# A three-helix minibinder on an RNase H type-1 domain

The target is an RNase H type-1 domain-containing protein from Bacillaceae, and the binder is a 63-residue minibinder.

Target sequence: MLEVYTDAATKGNPGPSAIAIVWKKDKQQEVMTEAIGTYSNHEAEFYAVERALQLSIEYYPHEILSFRSDSKVVVDTIEKNYTGNAQFQPYLARITQLADAVPYFFIKWIPEKQNGQADKLARQTLKDM

Starting binder sequence: QREFQFRINPEKLREYMGIGPEHMPVVTATVAAMELIPDPEEAFRAGKAVLLDFRARIERENQ

This is the structural model for those sequences.
Amino acid sequence: MLEVYTDAATKGNPGPSAIAIVWKKDKQQEVMTEAIGTYSNHEAEFYAVERALQLSIEYYPHEILSFRSDSKVVVDTIEKNYTGNAQFQPYLARITQLADAVPYFFIKWIPEKQNGQADKLARQTLKDM
Amino acid sequence: QREFQFRINPEKLREYMGIGPEHMPVVTATVAAMELIPDPEEAFRAGKAVLLDFRARIERENQ
């Protein structure tokens, strides 16, 4: 099972944003960071999950994906497969479509203290912008 | 309560498990049972155990 940690950092709301993705399996990990332009806080977190799914399908097409996010909004929205927020709907639709392309996908919420690596990477990427 | 805990693609799961397409009905039944388990990690472990046992049985029958 491949563990996928995502986080985002934003300067302002909305504002310049960055994401980090950490893939972990056994004793190995890979990381990706990306400056992503202007997003609101919640949209940047949604984008991080969408981007992580895209890259997971490209690089790990046969893996079981266990996603971790410290964003309650993102996790609850994906688990419910519903949002009344028009700004989140396009992200949810794309995330759902991407998730259907893998054998098994789930996302669970984790406390920020358990997402420290992704958080640090995203904040450093934003700082370096 | 509307729960969407995890998403399963049964054909991709069949490929992951190394199970031939002629056995797709067993995979589909297993996925249905997995969807009754609320915890996604437990659901996957249980479903994988069922499909591994099935695969081992088929391999014995083919000897």

The site on the target combines a helical stretch around Asp100, the loop from Val102 to Phe105, and neighbouring strands carrying Ile64, Arg68, Phe106 and Lys108. It is largely nonpolar, with Tyr104 prominent, but has charges at its edges.

In the starting model, the binder's N-terminal loop runs along this surface. Its Arg7 forms a salt bridge with target Asp100, its Asn9 hydrogen-bonds to the backbone there, and its Phe6 and Ile8 lie against target Tyr104. Helix 1 adds Lys12 and Tyr16. Helix 3 adds Pro40, Glu41 and Phe44, with Glu41 salt-bridged to target Arg68 and Lys108.

The structures are computed, and so are the changes in binding: none was measured, and whether any design really binds is unknown. Each mutant was built on the incumbent, the best design so far, and compared with it.

## Phenylalanine in place of Gln5

Gln5, in the binder's N-terminal loop, made only light contact with target Glu79, Phe106 and Ile107. The edit exchanged a polar side chain for a large aromatic one.

It is predicted to be neutral, and the incumbent stayed unchanged. Phe5 packed against target Ile78, Glu79 and Ile107 and gained a backbone hydrogen-bond pairing with Ile107, but binder Glu41 lost its salt bridge with target Lys108. Perhaps the added nonpolar contact and the lost charge pairing offset each other.

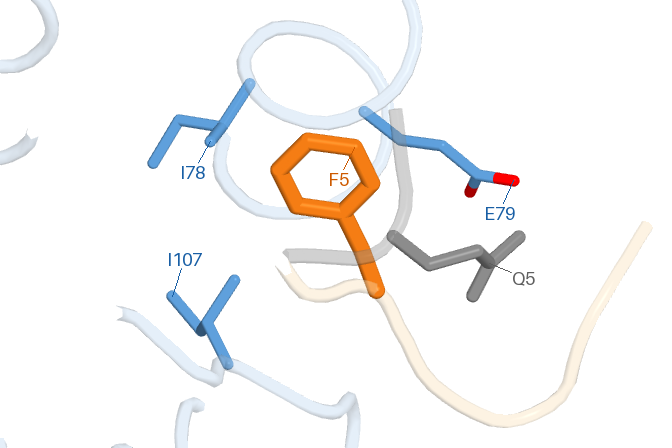
Phenylalanine in place of Gln5, with the old side chain in gray, the new one in orange and target Ile78, Glu79 and Ile107 in blue. Only one of the repeated predictions is pictured each time, with dashes for its possible hydrogen bonds; the description keeps to bonds found in a majority of the models.

## Aspartate in place of Asn9

Asn9 lies in the same loop. Its side chain hydrogen-bonded to the backbone of target Asp100, while its own backbone paired with Pro103. Aspartate is similar in size but negatively charged.

The edit is predicted to diminish binding, so Asn9 stayed. The model gave no reliable placement for the mutant, leaving no new contacts to read. A likely reason is repulsion between the new negative charge and target Asp100.

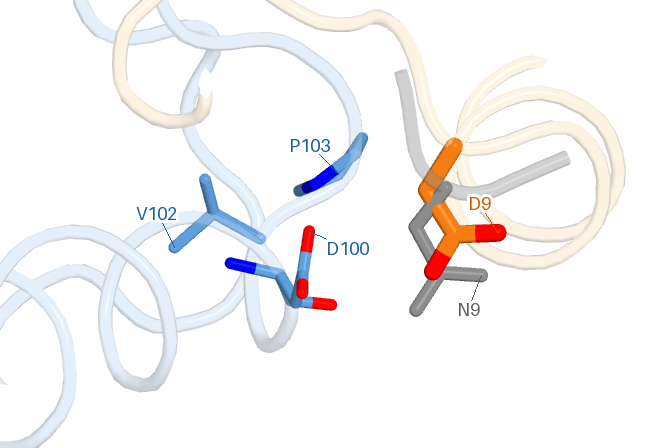
Aspartate in place of Asn9, laid onto the earlier design's pose, with target Asp100, Val102 and Pro103.

## Arginine in place of Phe6

Phe6 packed against target Tyr104 and Phe106. This edit put a long, positively charged side chain where an aromatic ring had been.

The mutant is predicted to be advantageous and became the incumbent. Arg6 kept its packing on Tyr104 but gave up Phe106. Elsewhere, binder Tyr16 reached target His62, Pro40 packed on Tyr104 and Glu41 on Met1. Arginine may suit this position because it can lie along an aromatic ring while its charge stays in water.

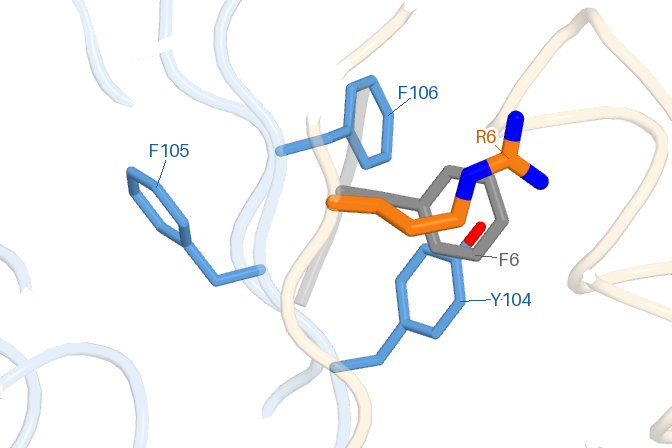
Arginine in place of Phe6, beside target Tyr104, Phe105 and Phe106.

## Glutamate in place of Arg60

Arg60 sits near the C-terminal end of helix 3 and had no steady contact with the target. The edit reversed its charge.

Predicted binding stayed about the same: the edit is tolerated, but was not carried forward. Glu60 made no steady target contact either, which fits the lack of effect.

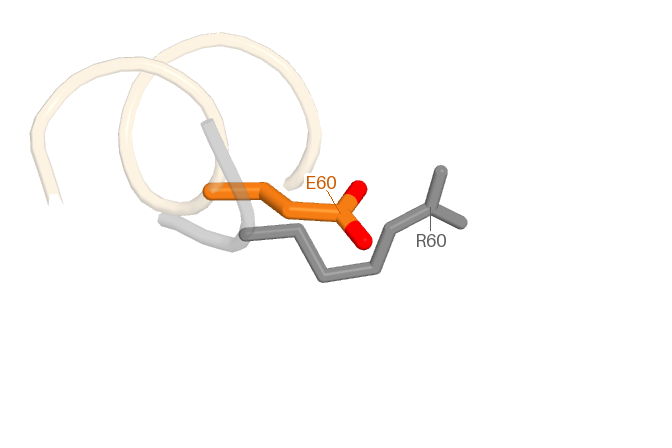
Glutamate in place of Arg60, with no target residue close enough to be drawn.

## Proline in place of Arg7, with phenylalanine in place of Tyr16

Arg7 was heavily engaged: a salt bridge with target Asp100, a hydrogen bond to Asn81, packing on Ala99 and Phe105, and backbone pairing with Phe105. Tyr16, on helix 1, packed against target His62, Ile64 and Pro103. The mutant changed both.

Together the edits are predicted to be damaging, and both were dropped. No dependable pose emerged. Proline has no charge to pair with Asp100, which may have contributed, but this trial cannot divide the blame between the two positions.

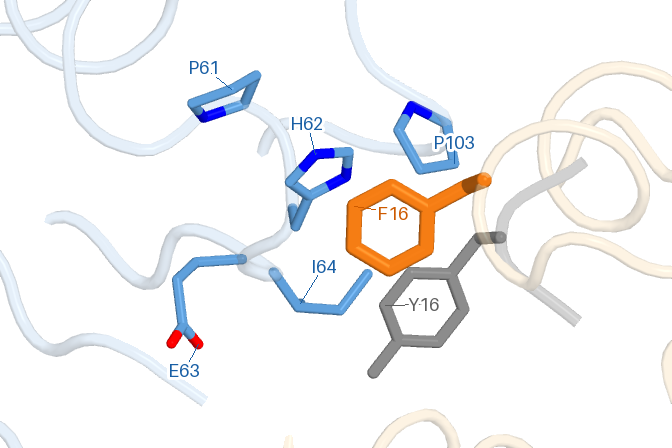
Phenylalanine in place of Tyr16, near target Pro61, His62, Glu63, Ile64 and Pro103.

## Lysine in place of Phe4

Phe4, close to the binder's N-terminus, only grazed target Glu79. Here a nonpolar aromatic side chain gave way to a flexible, positively charged one.

The edit is predicted to boost binding, and Lys4 entered the incumbent. Its contacts remained slight, touching target Ile78 and Glu79, and binder Pro40 no longer packed on Tyr104. A positive charge near acidic Glu79 may be more favorable than an exposed aromatic ring, although the model shows no salt bridge.

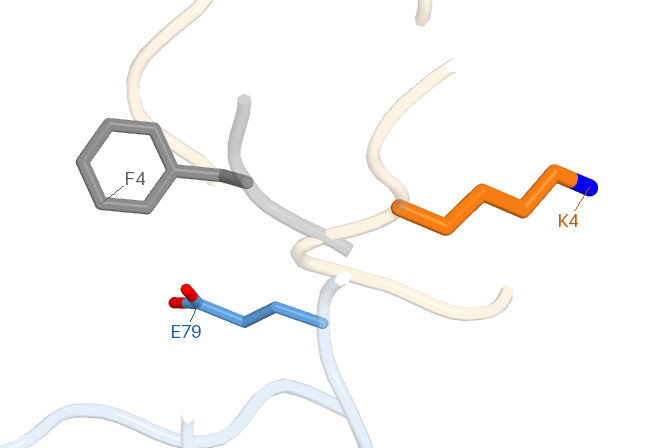
Lysine in place of Phe4, with the old binder laid onto the new pose, near target Glu79.

## Leucine in place of Gln5

In the current incumbent, Gln5 packed on target Glu79. The edit made this position nonpolar, with a smaller side chain than the phenylalanine tried earlier.

The prediction is strongly damaging, and Gln5 was kept. Yet Leu5 packed on both Ile78 and Glu79, binder Pro40 regained Tyr104, and new salt bridges appeared from binder Arg2 to target Asp76 and from Glu41 to Arg68. The contacts do not explain the loss.

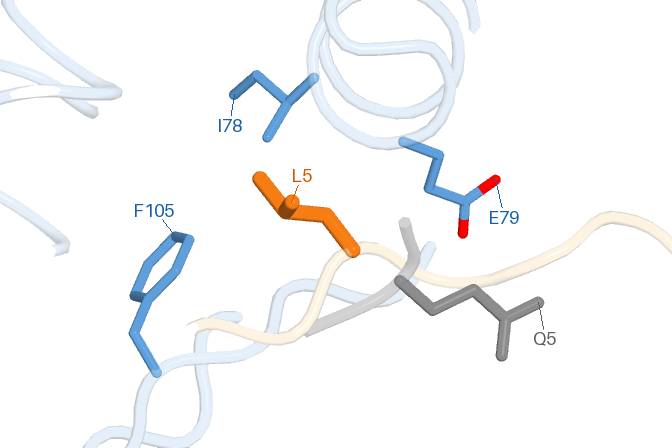
Leucine in place of Gln5, with target Ile78, Glu79 and Phe105.

## Phenylalanine in place of Asn9

Asn9 still joined its side chain to the backbone of target Asp100 and its backbone to Pro103. The edit brought in a bulky, nonpolar ring.

Binding is predicted to diminish greatly, so the incumbent stood. Again, no trustworthy pose was obtained. Phenylalanine's side chain cannot form the hydrogen bond that asparagine's does, a probable part of the cost.

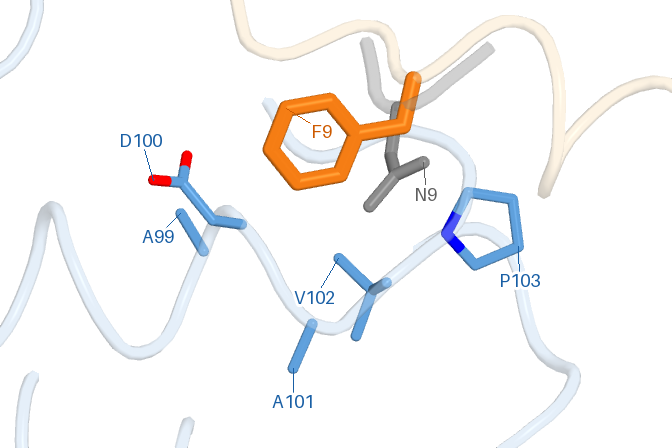
Phenylalanine in place of Asn9, with target Ala99, Asp100, Ala101, Val102 and Pro103.

## Methionine in place of Tyr16, with tyrosine in place of Ala43

Tyr16 packed on target His62, Ile64 and Pro103. Ala43, on helix 3, lightly touched Tyr104. The mutant replaced an aromatic side chain with a flexible one at 16 and a very small side chain with a large one at 43.

The pair is predicted to be severely damaging, and neither edit was kept. The new interface could not be placed with confidence. Crowding by Tyr43 is one possible cause and the lost ring at 16 another; the trial does not separate them.

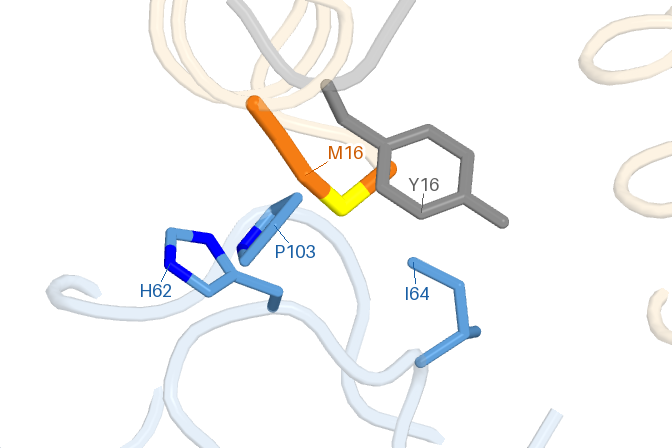
Methionine in place of Tyr16, with target His62, Ile64 and Pro103.

## Glutamine in place of Glu35

Glu35 lies on helix 2, with no steady contact with the target. Glutamine keeps nearly the same size but removes the negative charge.

This edit is predicted to be advantageous and was carried forward. Gln35 did not touch the target steadily either, and binder Arg7 lost its hydrogen bond to Asn81. Nothing in the contacts accounts for the gain.

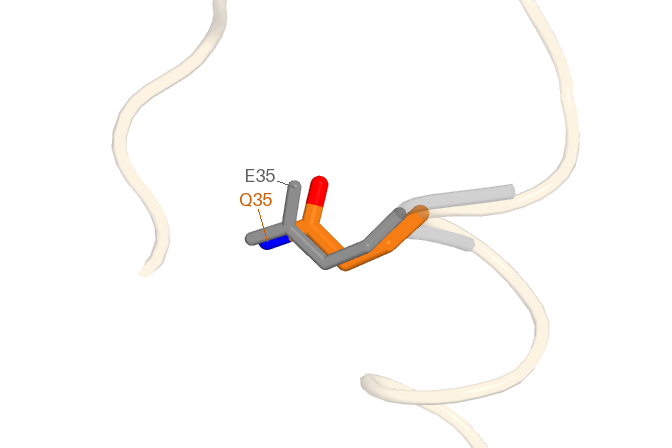
Glutamine in place of Glu35, with no target residue close enough to be drawn.

## Isoleucine in place of Arg6

Arg6 packed on target Tyr104. Isoleucine is shorter, branched and uncharged.

A large drop in binding is predicted, and Arg6 remained. Ile6 still packed on Tyr104, and binder Glu41 exchanged its packing on Met1 for a salt bridge with Arg68. Touching Tyr104 is evidently not enough in the model; the lost length and charge may matter.

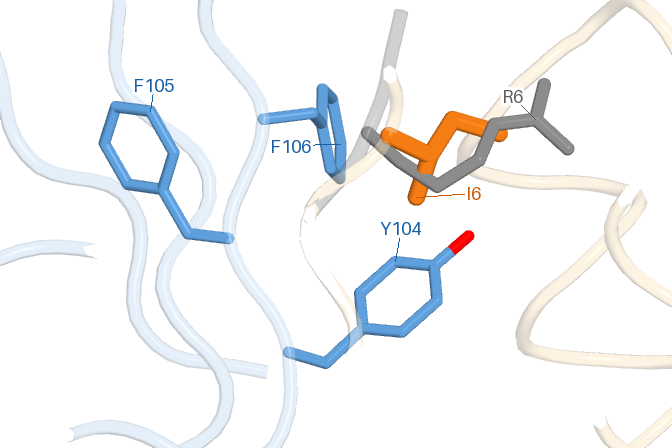
Isoleucine in place of Arg6, beside target Tyr104, Phe105 and Phe106.

## Tyrosine in place of Lys12

Lys12, on helix 1, packed along target Val102 and Pro103. The edit substituted an aromatic ring for its long, charged chain.

The mutant is predicted to be badly damaging, and Lys12 stayed. Tyr12 kept both contacts and added Ala101, so the contact pattern does not explain the result. Loss of the positive charge is one possibility.

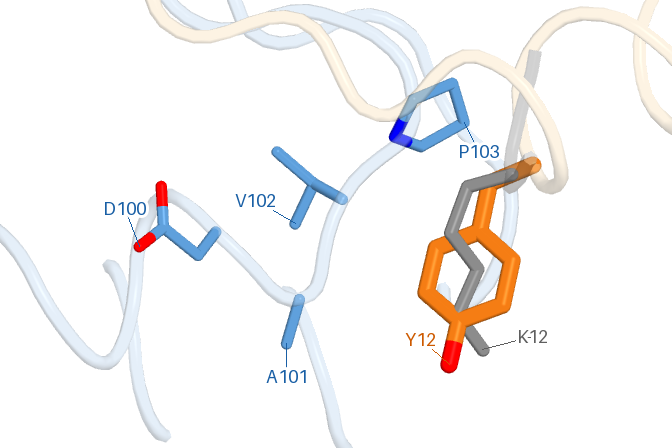
Tyrosine in place of Lys12, with target Asp100, Ala101, Val102 and Pro103.

## Histidine in place of Gln5, with threonine in place of Arg6

Gln5 packed on target Glu79 and Arg6 on Tyr104. This mutant altered both neighbours, placing a ring at 5 and a short polar side chain at 6.

Binding is predicted to fall sharply, and the incumbent was retained. His5 gained backbone pairing with Glu79 and packed on Glu79, Lys80 and Asn81; Thr6 still met Tyr104; Arg7 regained its hydrogen bond to Asn81. These richer contacts do not explain the outcome, nor can it be assigned to either edit.

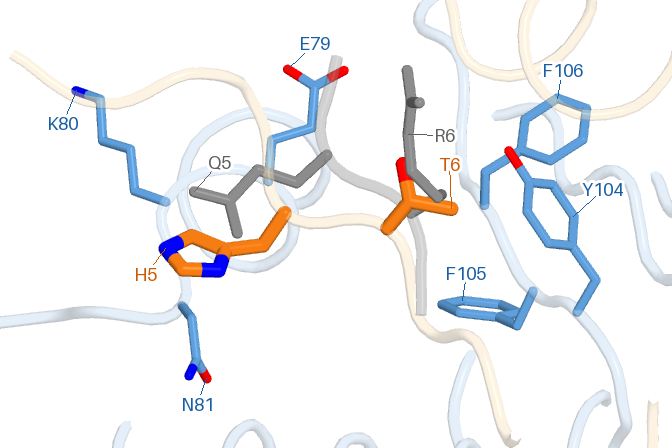
Histidine in place of Gln5 and threonine in place of Arg6, with target Glu79, Lys80, Asn81, Tyr104, Phe105 and Phe106.

## Glutamate in place of Arg60, on the newer incumbent

The same charge reversal was tried again, now alongside Lys4, Arg6 and Gln35. Arg60 still had no steady target contact.

This time the edit is predicted to boost binding, and Glu60 was carried forward. It did not itself reach the target. Elsewhere, binder Lys12 packed on Ala101, and Glu41 gained a hydrogen bond to Ser66 and a salt bridge with Arg68. How so distant an edit would produce these changes is unclear.

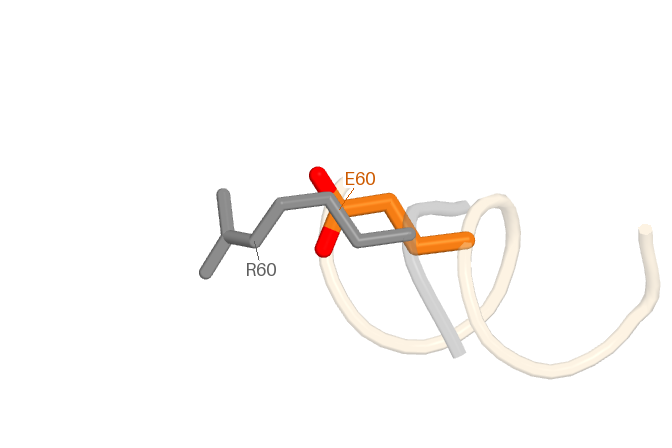
Glutamate in place of Arg60 on the newer incumbent, with no target residue close enough to be drawn.

## Valine in place of Ile8

Ile8, between Arg7 and Asn9 in the loop, packed on target Tyr104. Valine is also branched and nonpolar, only slightly smaller.

The prediction is strongly damaging, so isoleucine stayed. Val8 still packed on Tyr104 and binder Gln5 on Glu79, but Glu41 lost its hydrogen bond to Ser66. The smaller side chain may fill the space against Tyr104 less well.

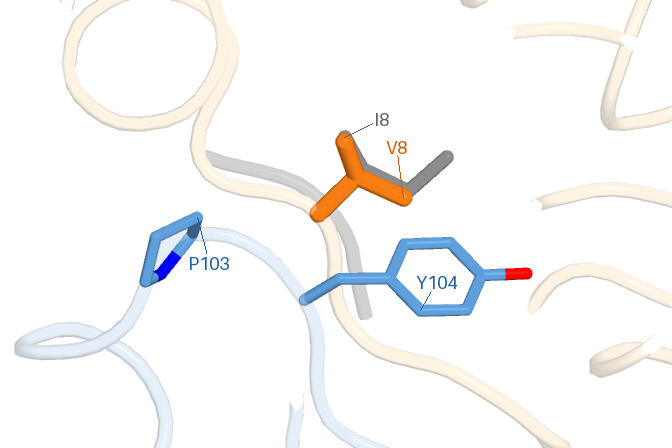
Valine in place of Ile8, with target Pro103 and Tyr104.

## Serine in place of Gln5, with phenylalanine in place of Tyr16

Gln5 lightly touched target Glu79, while Tyr16 packed on Ile64 and Pro103. The mutant shortened the first side chain and removed the hydroxyl from the second.

Together the edits are predicted to be advantageous, and both were adopted. Ser5 made light contact with Glu79, Phe105, Phe106 and Ile107; Phe16 packed on His62, Ile64 and Pro103. A purely nonpolar ring may suit Ile64 and Pro103, though the gain belongs to the pair.

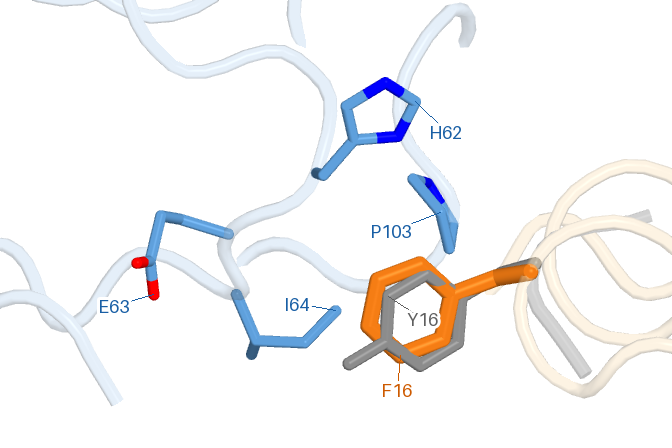
Phenylalanine in place of Tyr16, with target His62, Glu63, Ile64 and Pro103.

## The resulting design

That last mutant is the overall best, with predicted binding far better than the start. It carries Lys4, Ser5, Arg6, Phe16, Gln35 and Glu60.

Final binder sequence: QREKSRRINPEKLREFMGIGPEHMPVVTATVAAMQLIPDPEEAFRAGKAVLLDFRARIEEENQ

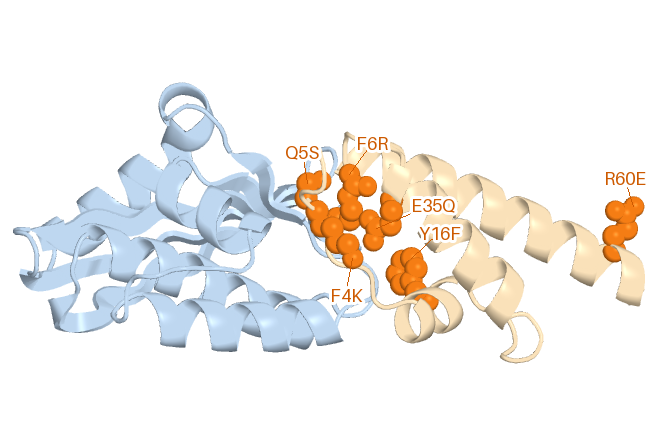
The whole final complex, with the target in pale blue, the binder in pale orange and the side chains that differ from the start as orange spheres.

## What this target wants from a binder

The predictions favor a loop that meets Tyr104 and Asp100 with specific side chains. At position 6, long, charged arginine was favored over phenylalanine and strongly over isoleucine. Position 8 favors isoleucine; even valine was costly. Position 9 favors asparagine, whose neutral side chain hydrogen-bonds to the backbone of Asp100; aspartate and phenylalanine both fared worse. Arg7 pairs with Asp100 and is best kept, though its replacement was tested only alongside another edit.

On helix 1, lysine is favored over tyrosine at 12. An aromatic side chain at 16 suits the nonpolar patch of Ile64 and Pro103, but every edit there came with another. On helix 3, Glu41 answers Arg68 and Lys108, while Phe44 covers Met1, Ile64 and Tyr104; neither was varied.

At the edge, lysine is favored over phenylalanine at 4. Position 5 is harder to read: phenylalanine was neutral early, leucine strongly damaging later, and serine part of a favorable pair. Away from the interface, Gln35 and Glu60 were favored for reasons the contacts do not reveal, and Glu60 only in the later background.

The predictions advise against a negative charge beside Asp100, and against judging an edit by its contact count: several mutants kept or gained contacts and were still predicted to bind much less well.